Point mutations in a nanobody designed against a PIN domain-containing protein

The nanobody covered a mostly helical surface of a PIN domain-containing protein from Alphaproteobacteria, where hydrophobic side chains lay among polar and charged ones. All structures and outcomes below are computed predictions, and real binding may differ.

Target: MSDAVLDSSAVLALLLAEPGADKVRSALPGALLSTVNFAEIVSKLCERGMPADQARAAIETIGVEIVDFDLDQACITGDLRNRTRSAGLSLGDRACLALASSRKLPAITADTAWTTLPNFEIIAIRGSGT

Starting nanobody: QVQLQESGGGLVQPGGSLRLSCAASGDISRIFFMGWYRQSPGKQRELVATILSSGIAAHVYSVKGRFTISRENAKNAWYLQMNSLKPEDTGVYYCHAALREESSSWGQGTQVTVSS

Computed backbone of the complex, before any changes:
């Protein structure tokens, strides 16, 4: 099983048993998650009343490697704005791609718009091509 | 609408066990996550444990290792297994569903009494 970087939508699909969850579960061995995307997931769960420590515990339970967002990733994230403008990606989406790019790994997402991005290996968990 | 019904409360000696059940009916697809709360006499209602639709769970520190929240998908039922019960666990236990529309549903509560 190849390593991959998960974006927030992929992790939420797993946590909430949404369409595509099984594909995320299969990718968990060796999966990475940026602390930027971690914060987005905690924010989403807390919006519905889950205490932050419970949200953290839930995410940590899935067994992904949590990777700190560092200065090199911040620069890559900023640089990606021009290359991803047409797909409308958020700062957090670009942080996920920055980690994927720096580690030369695919990014896993529920957002099919990412599949239009040149020079990225994207695994969409929804909208199967074949 | 989501309706919740709790069962399984009762009187138990310290060190004993109880299993609480919560049956959900109605539009189950609206459930974002489930939780168990308790209210001790003279205190505010407090969270005990949460469980996501995936079955991933988290417990507050005071019950970690003693209580286990779980889900039985086939029955739309949630459980709280309570082991090594202490007098401070005495209270009314409520099943709670956080709904995707930023609303919630609560059960009626079930009394747990741990008395030496």
């Amino acid at each position: 099983m190849s390593d991959a970087v998960l974006d927030s939508s992929a992790v939420l699909a797993l946590l909430l048993a949404e369409p595509g969850a099984d594909k995320v579960r299969s990718a968990l061995p060796g999966a990475l998650l940026s602390t930027v995307n971690f914060a987005e997931i905690v924010s989403k769960l807390c919006e519905r009343g889950m205490p932050a420590d419970q949200a953290r515990a839930a995410i940590e339970t899935i067994g992904v490697e949590i990777v700190d967002f560092d200065l090199d990733q911040a620069c890559i994230t900023g640089d990606l704005r021009n290359r991803t403008r047409s797909a409308g990606l958020s700062l957090g989406d670009r942080a996920c791609l920055a980690l994927a790019s720096s580690r030369k790994l695919p990014a896993i997402t529920a957002d099919t718009a990412w599949t239009t991005l040149p020079n990225f290996e994207i695994i969409a968990i929804r909208g199967s091509g074949t | 609408q989501v309706q919740l019904q709790e069962s399984g409360g009762g009187l138990v000696q310290p060190g004993g066990s109880l299993r609480l059940s919560c049956a959900a009916s109605g539009d189950i697809s609206r459930i974002f996550f489930m939780g168990w709360y308790r209210q001790s006499p003279g205190k505010q209602r407090e969270l005990v444990a949460t469980i996501l639709s995936s079955g991933i769970a988290a417990h507050v520190y005071s019950v970690k290792g003693r209580f286990t929240i779980s889900r039985e998908n086939a029955k739309n039922a949630w459980y709280l297994q309570m082991n090594s019960l202490k007098p401070e666990d005495t209270g009314v236990y409520y099943c709670h569903a956080a709904l995707r529309e930023e609303s919630s549903s609560w059960g009626q509560g079930t009394q747990v009494t741990v008395s030496s």

Residues are numbered sequentially along each chain, without an antibody numbering scheme. Initially, the binder's CDR1 lay against target L16, L45 and R48 to M50, and its CDR2 reached target L15, L16 and the helix carrying Q54 to T61. Each variant was made from the best design so far, called the parent.

The S54K mutant was predicted to bind far less avidly than the parent. Binder S54, in CDR2, had rested on target L15 and hydrogen-bonded to its backbone. The lysine variant could not be placed reliably, so the cause was uncertain, but a long, charged side chain may not fit so close to the target's main chain.

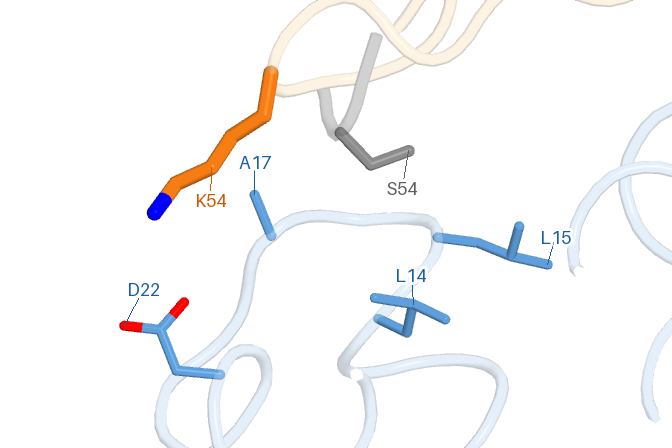
S54K near target L14, L15, A17 and D22, with the old side chain in gray, the new one in orange and target residues in blue. The close-ups each come from a single predicted structure, whose polar contacts are dashed; the text goes by what most predictions agree on, which may be fewer bonds.

With S53I, the predicted association seemed to hold, and the parent was retained. Either side chain at this CDR2 position lay against target L16. Isoleucine suits a leucine neighbor, but any benefit may have been offset by the loss of binder F32's contact with target L45 and of the main-chain hydrogen bond between binder S54 and target L15.

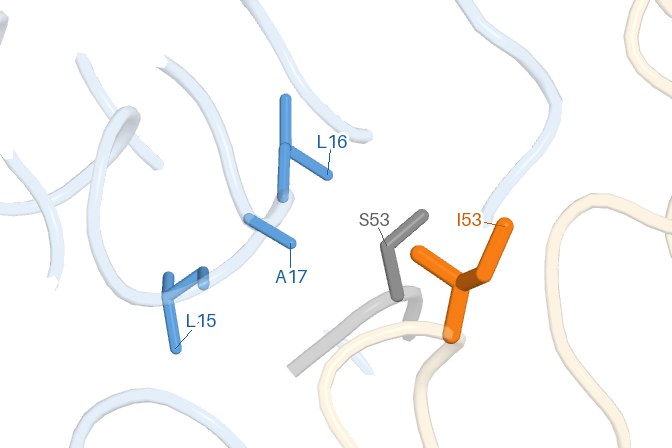
S53I beside target L15, L16 and A17.

Modelled with the target, the T50I variant appeared to bind about as well as the parent and was not adopted. This CDR2 residue exchanged a hydrogen bond to target Q54 for packing against target M50, apparently an even trade.

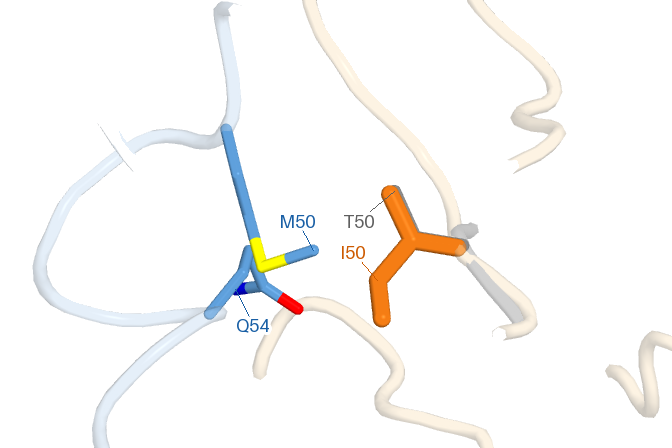
S53's CDR2 neighbor T50, mutated to isoleucine (T50I), with target M50 and Q54.

With F33A in place, the target was predicted to be engaged far better, and this variant became the parent. The CDR1 phenylalanine had covered target R48, G49 and M50, whereas alanine only grazed M50 and Q54. The binder shifted: its F32 left target L45 and reached M50, and in its framework Y37 hydrogen-bonded to target Q54 and L47 met target D53. Although binder S54 lost some contact with target L15, removing the ring seemingly allowed a better overall fit.

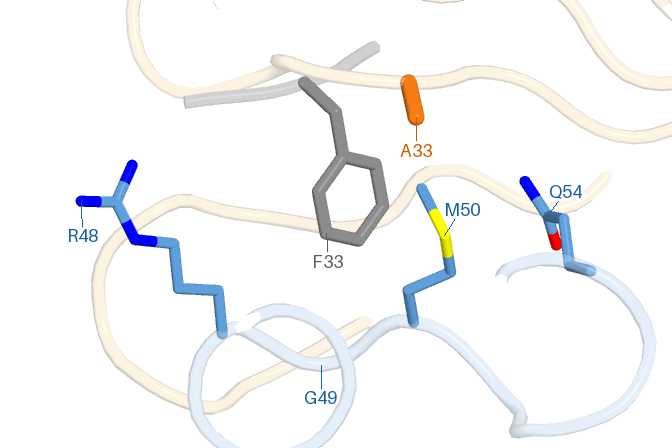
F33A with target R48, G49, M50 and Q54.

The G35T mutant was expected to bind less avidly than the new parent. The CDR1 glycine had scarcely reached target Q54. Threonine packed against that glutamine and hydrogen-bonded to it, and binder H96 also gained a bond to it, but binder T50 lost its hold there. The added side chain may have disrupted a more favorable arrangement around Q54.

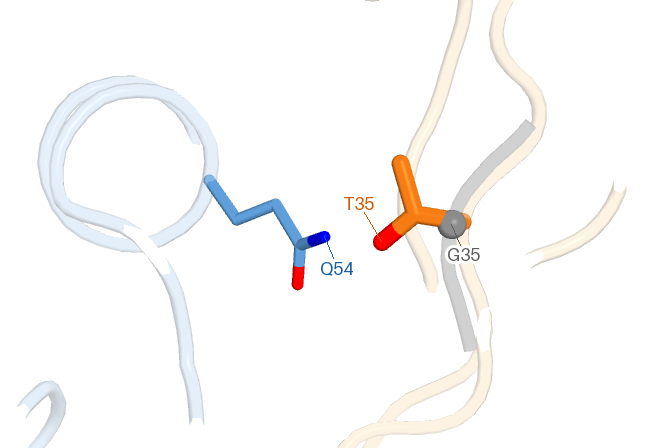
G35T next to target Q54.

With S54A, the modelled association deteriorated. Alanine preserved the contact with target A17 but lacked the hydroxyl needed to bond to the backbone of target L15. Together with the lysine result, this suggested a need for a small hydrogen-bond donor.

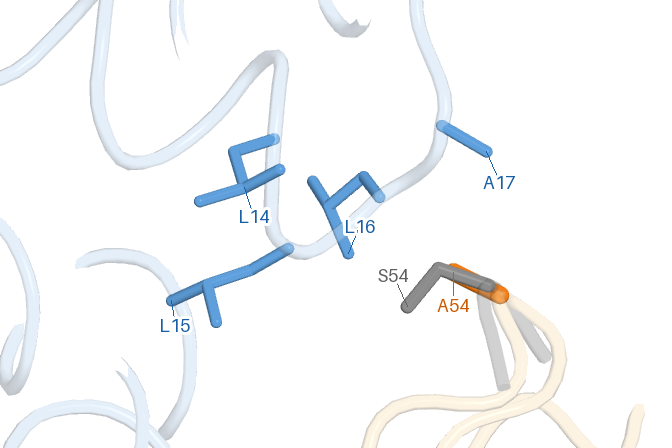
S54A alongside target L14, L15, L16 and A17.

The I56A variant was, in the model, a much weaker binder. In CDR2, I56 had nestled against target L14, L15 and I62, while alanine reached only T61. Hydrogen bonds from binder S54 to target L15 and from the binder's A57 backbone to target T61 also disappeared, and gains at target L45 and Q54 did not compensate. The isoleucine probably anchored the loop on this hydrophobic patch.

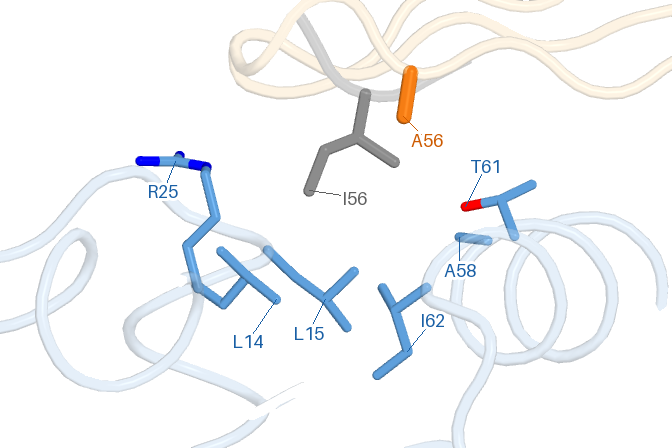
I56A among target L14, L15, R25, A58, T61 and I62.

With G35L in place, predicted engagement was far worse than for the parent. Leucine packed against target P51, and other contacts formed at target L15 and L16, but the binder's F32, Y37 and L47 lost their respective interactions with target M50, Q54 and D53. All three had arrived with F33A, so bulk at position 35 appeared to undo part of that fit.

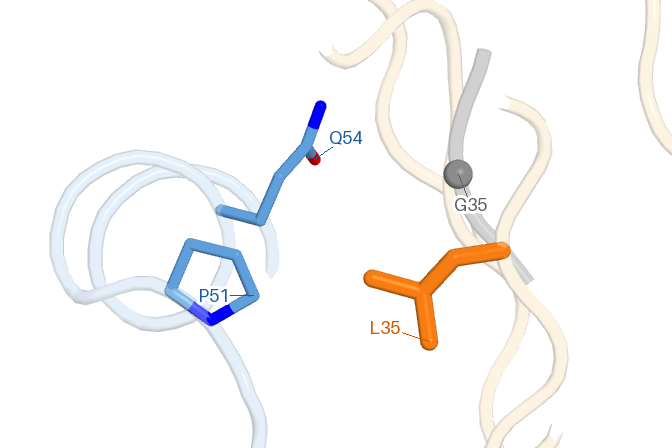
G35L with target P51 and Q54.

The E101S mutant was predicted to bind more avidly and replaced the parent. The CDR3 glutamate had made no persistent contact, whereas serine formed a main-chain hydrogen bond with target G49. Because that bond did not use the side chain, a smaller residue may simply have let the loop approach. Removing a negative charge near target E47 might also have helped.

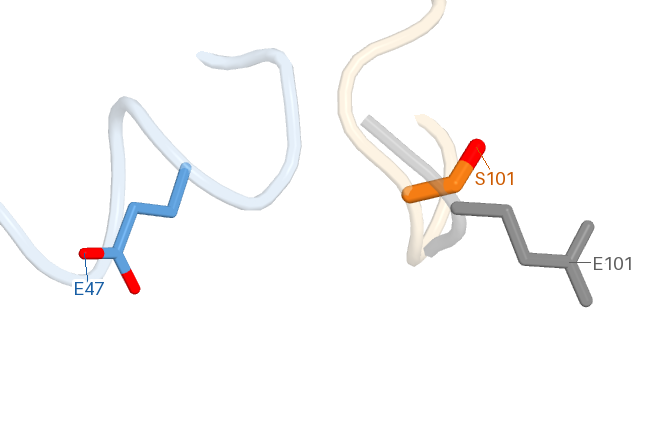
E101S near target E47.

With S53I, now added to F33A+E101S, the predicted association improved, and the mutation was carried forward. In this parent, binder S53 had no lasting contact with the target. Isoleucine reached target L16, binder S54 regained its packing on target L15, and binder R100 formed a main-chain hydrogen bond with target R48. The previously neutral mutation plausibly helped because it now supplied a missing hydrophobic contact.

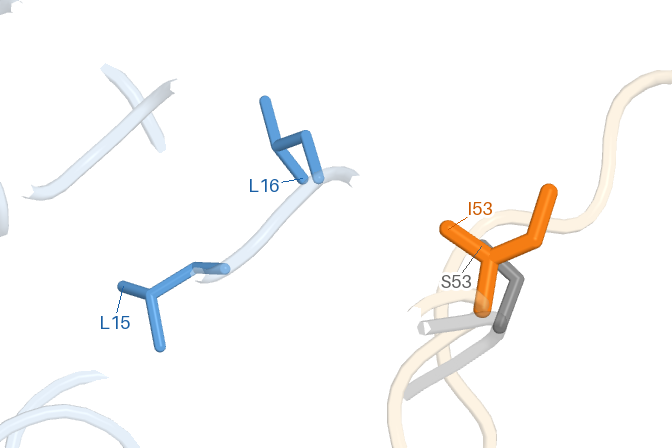
S53I in the F33A+E101S background, with target L15 and L16.

The modelled L99F variant appeared to be a weaker binder than this parent. Binder L99, in CDR3, had only brushed target R48. Phenylalanine formed a main-chain hydrogen bond with that residue, but the backbone bonds from binder R100, S101 and E102 to target R48, G49 and E47, respectively, were lost. The ring may have pushed the loop out of register.

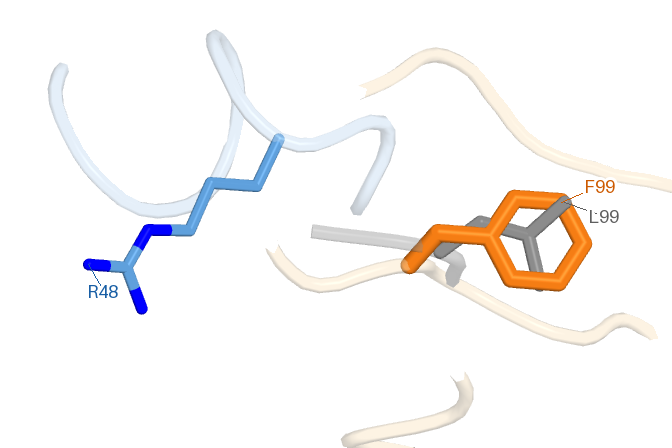
L99F beside target R48.

With I56E in place, the target was expected to be engaged much more poorly. Glutamate formed a salt bridge with target R25 but gave up the packing against target L14, L15 and I62. Binder L52 also left target M50, and the CDR3 bonds to target R48 and G49 were lost. An ion pair was apparently a poor substitute for the hydrophobic anchor.

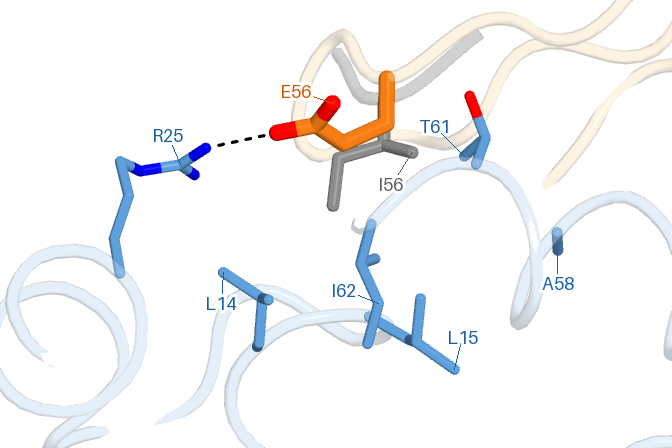
I56E amid target L14, L15, R25, A58, T61 and I62.

The A33Q mutant was computed to bind far less avidly than the parent. Glutamine packed on target M50 and hydrogen-bonded to target Q54, both of which alanine had hardly reached. However, binder R100, S101 and S104 lost their interactions with target R48 and G49. As with phenylalanine, the larger side chain made more contact locally, seemingly at the expense of the wider interface.

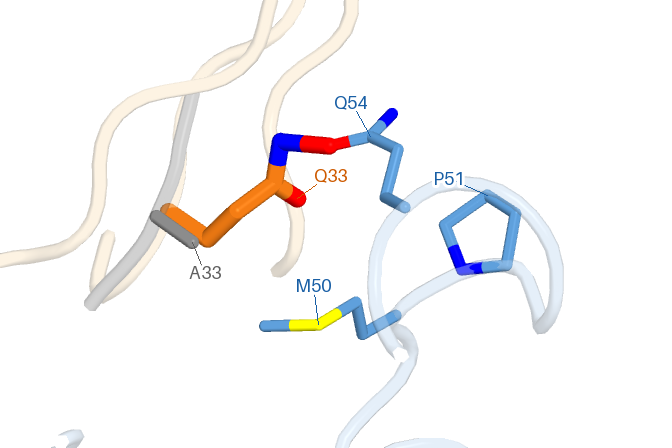
A33Q with target M50, P51 and Q54.

With S101H, the predicted association weakened. Histidine made no stable contact, so the backbone bond to target G49 disappeared, as did the one between binder R100 and target R48. The ring was possibly too large for the loop's close approach.

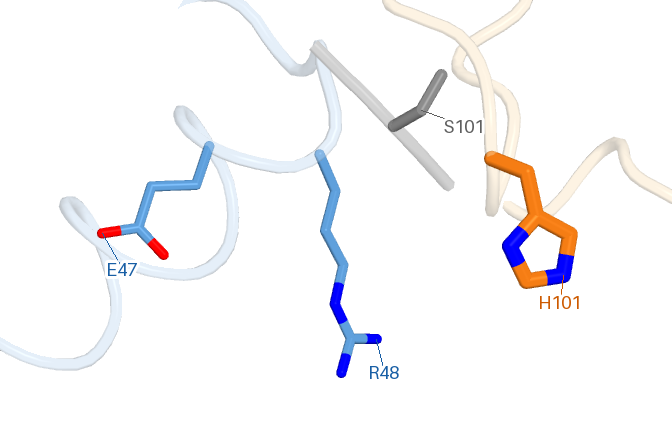
S101H near target E47 and R48.

The S101N variant, modelled in the complex, also seemed a weaker binder than the parent. Asparagine lost the same backbone bonds as histidine. Since it is uncharged, serine's advantage over the original glutamate probably involved size or loop conformation, beyond charge alone.

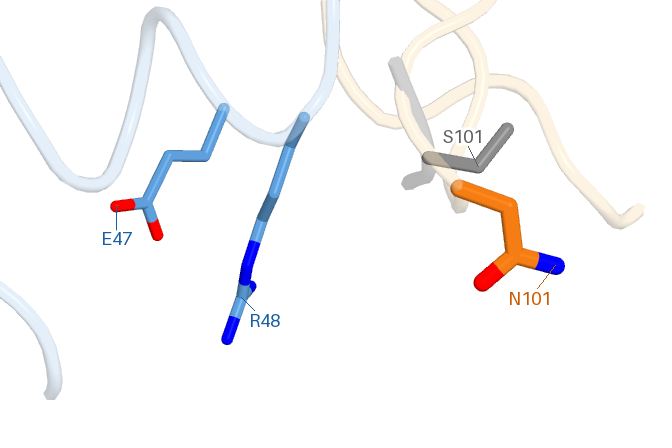
S101N near target E47 and R48.

With T50P in place, predicted engagement was far worse. Binder T50 had both packed against target Q54 and hydrogen-bonded to it, and the proline variant yielded no reliable binding geometry. Isoleucine had been tolerated in the starting design without that bond, so distortion of the binder's strand by proline, which lacks a backbone NH, was a likelier explanation.

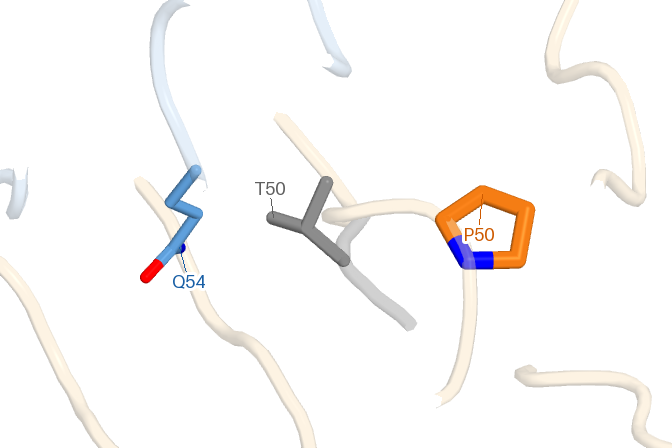
T50P, with the variant superimposed on the parent's pose, beside target Q54.

The best design overall was F33A+S53I+E101S. It was predicted to bind far better than the starting nanobody, with a confidently modelled interface.

Final nanobody: QVQLQESGGGLVQPGGSLRLSCAASGDISRIFAMGWYRQSPGKQRELVATILISGIAAHVYSVKGRFTISRENAKNAWYLQMNSLKPEDTGVYYCHAALRSESSSWGQGTQVTVSS

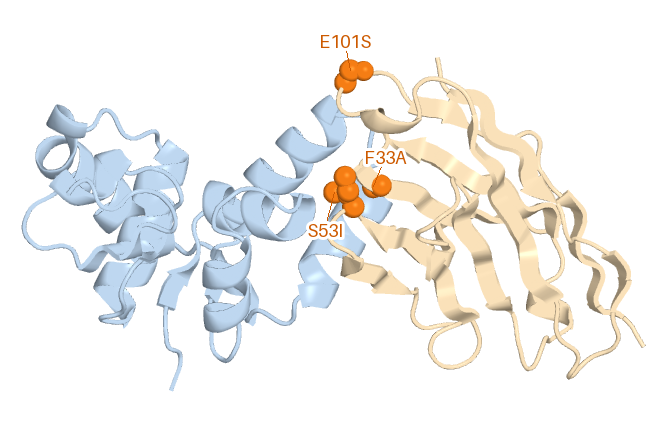
The complete final complex, with the target in pale blue, the binder in pale orange and the side chains changed by F33A+S53I+E101S as orange spheres.

For this target, the predictions favored hydrophobic side chains against its leucine-rich patch: binder I56 on target L14, L15 and I62, and, once F33A+E101S was present, binder I53 on target L16. Between them, binder position 54 was best as serine, bonded to the target's L15 backbone. Binder F32 and L52 covered target M50, while binder Y37 and T50 hydrogen-bonded to target Q54, although isoleucine could replace T50 in the starting design.

Elsewhere the predictions favored small residues: alanine at binder position 33, glycine at 35 and serine at 101. These appeared to leave room for a close fit, including CDR3 backbone pairing with target E47 to G49. Larger side chains at those positions were disfavored even when they added local contacts, as were proline at binder position 50, lysine or alanine at 54, alanine or glutamate at 56, and phenylalanine at 99.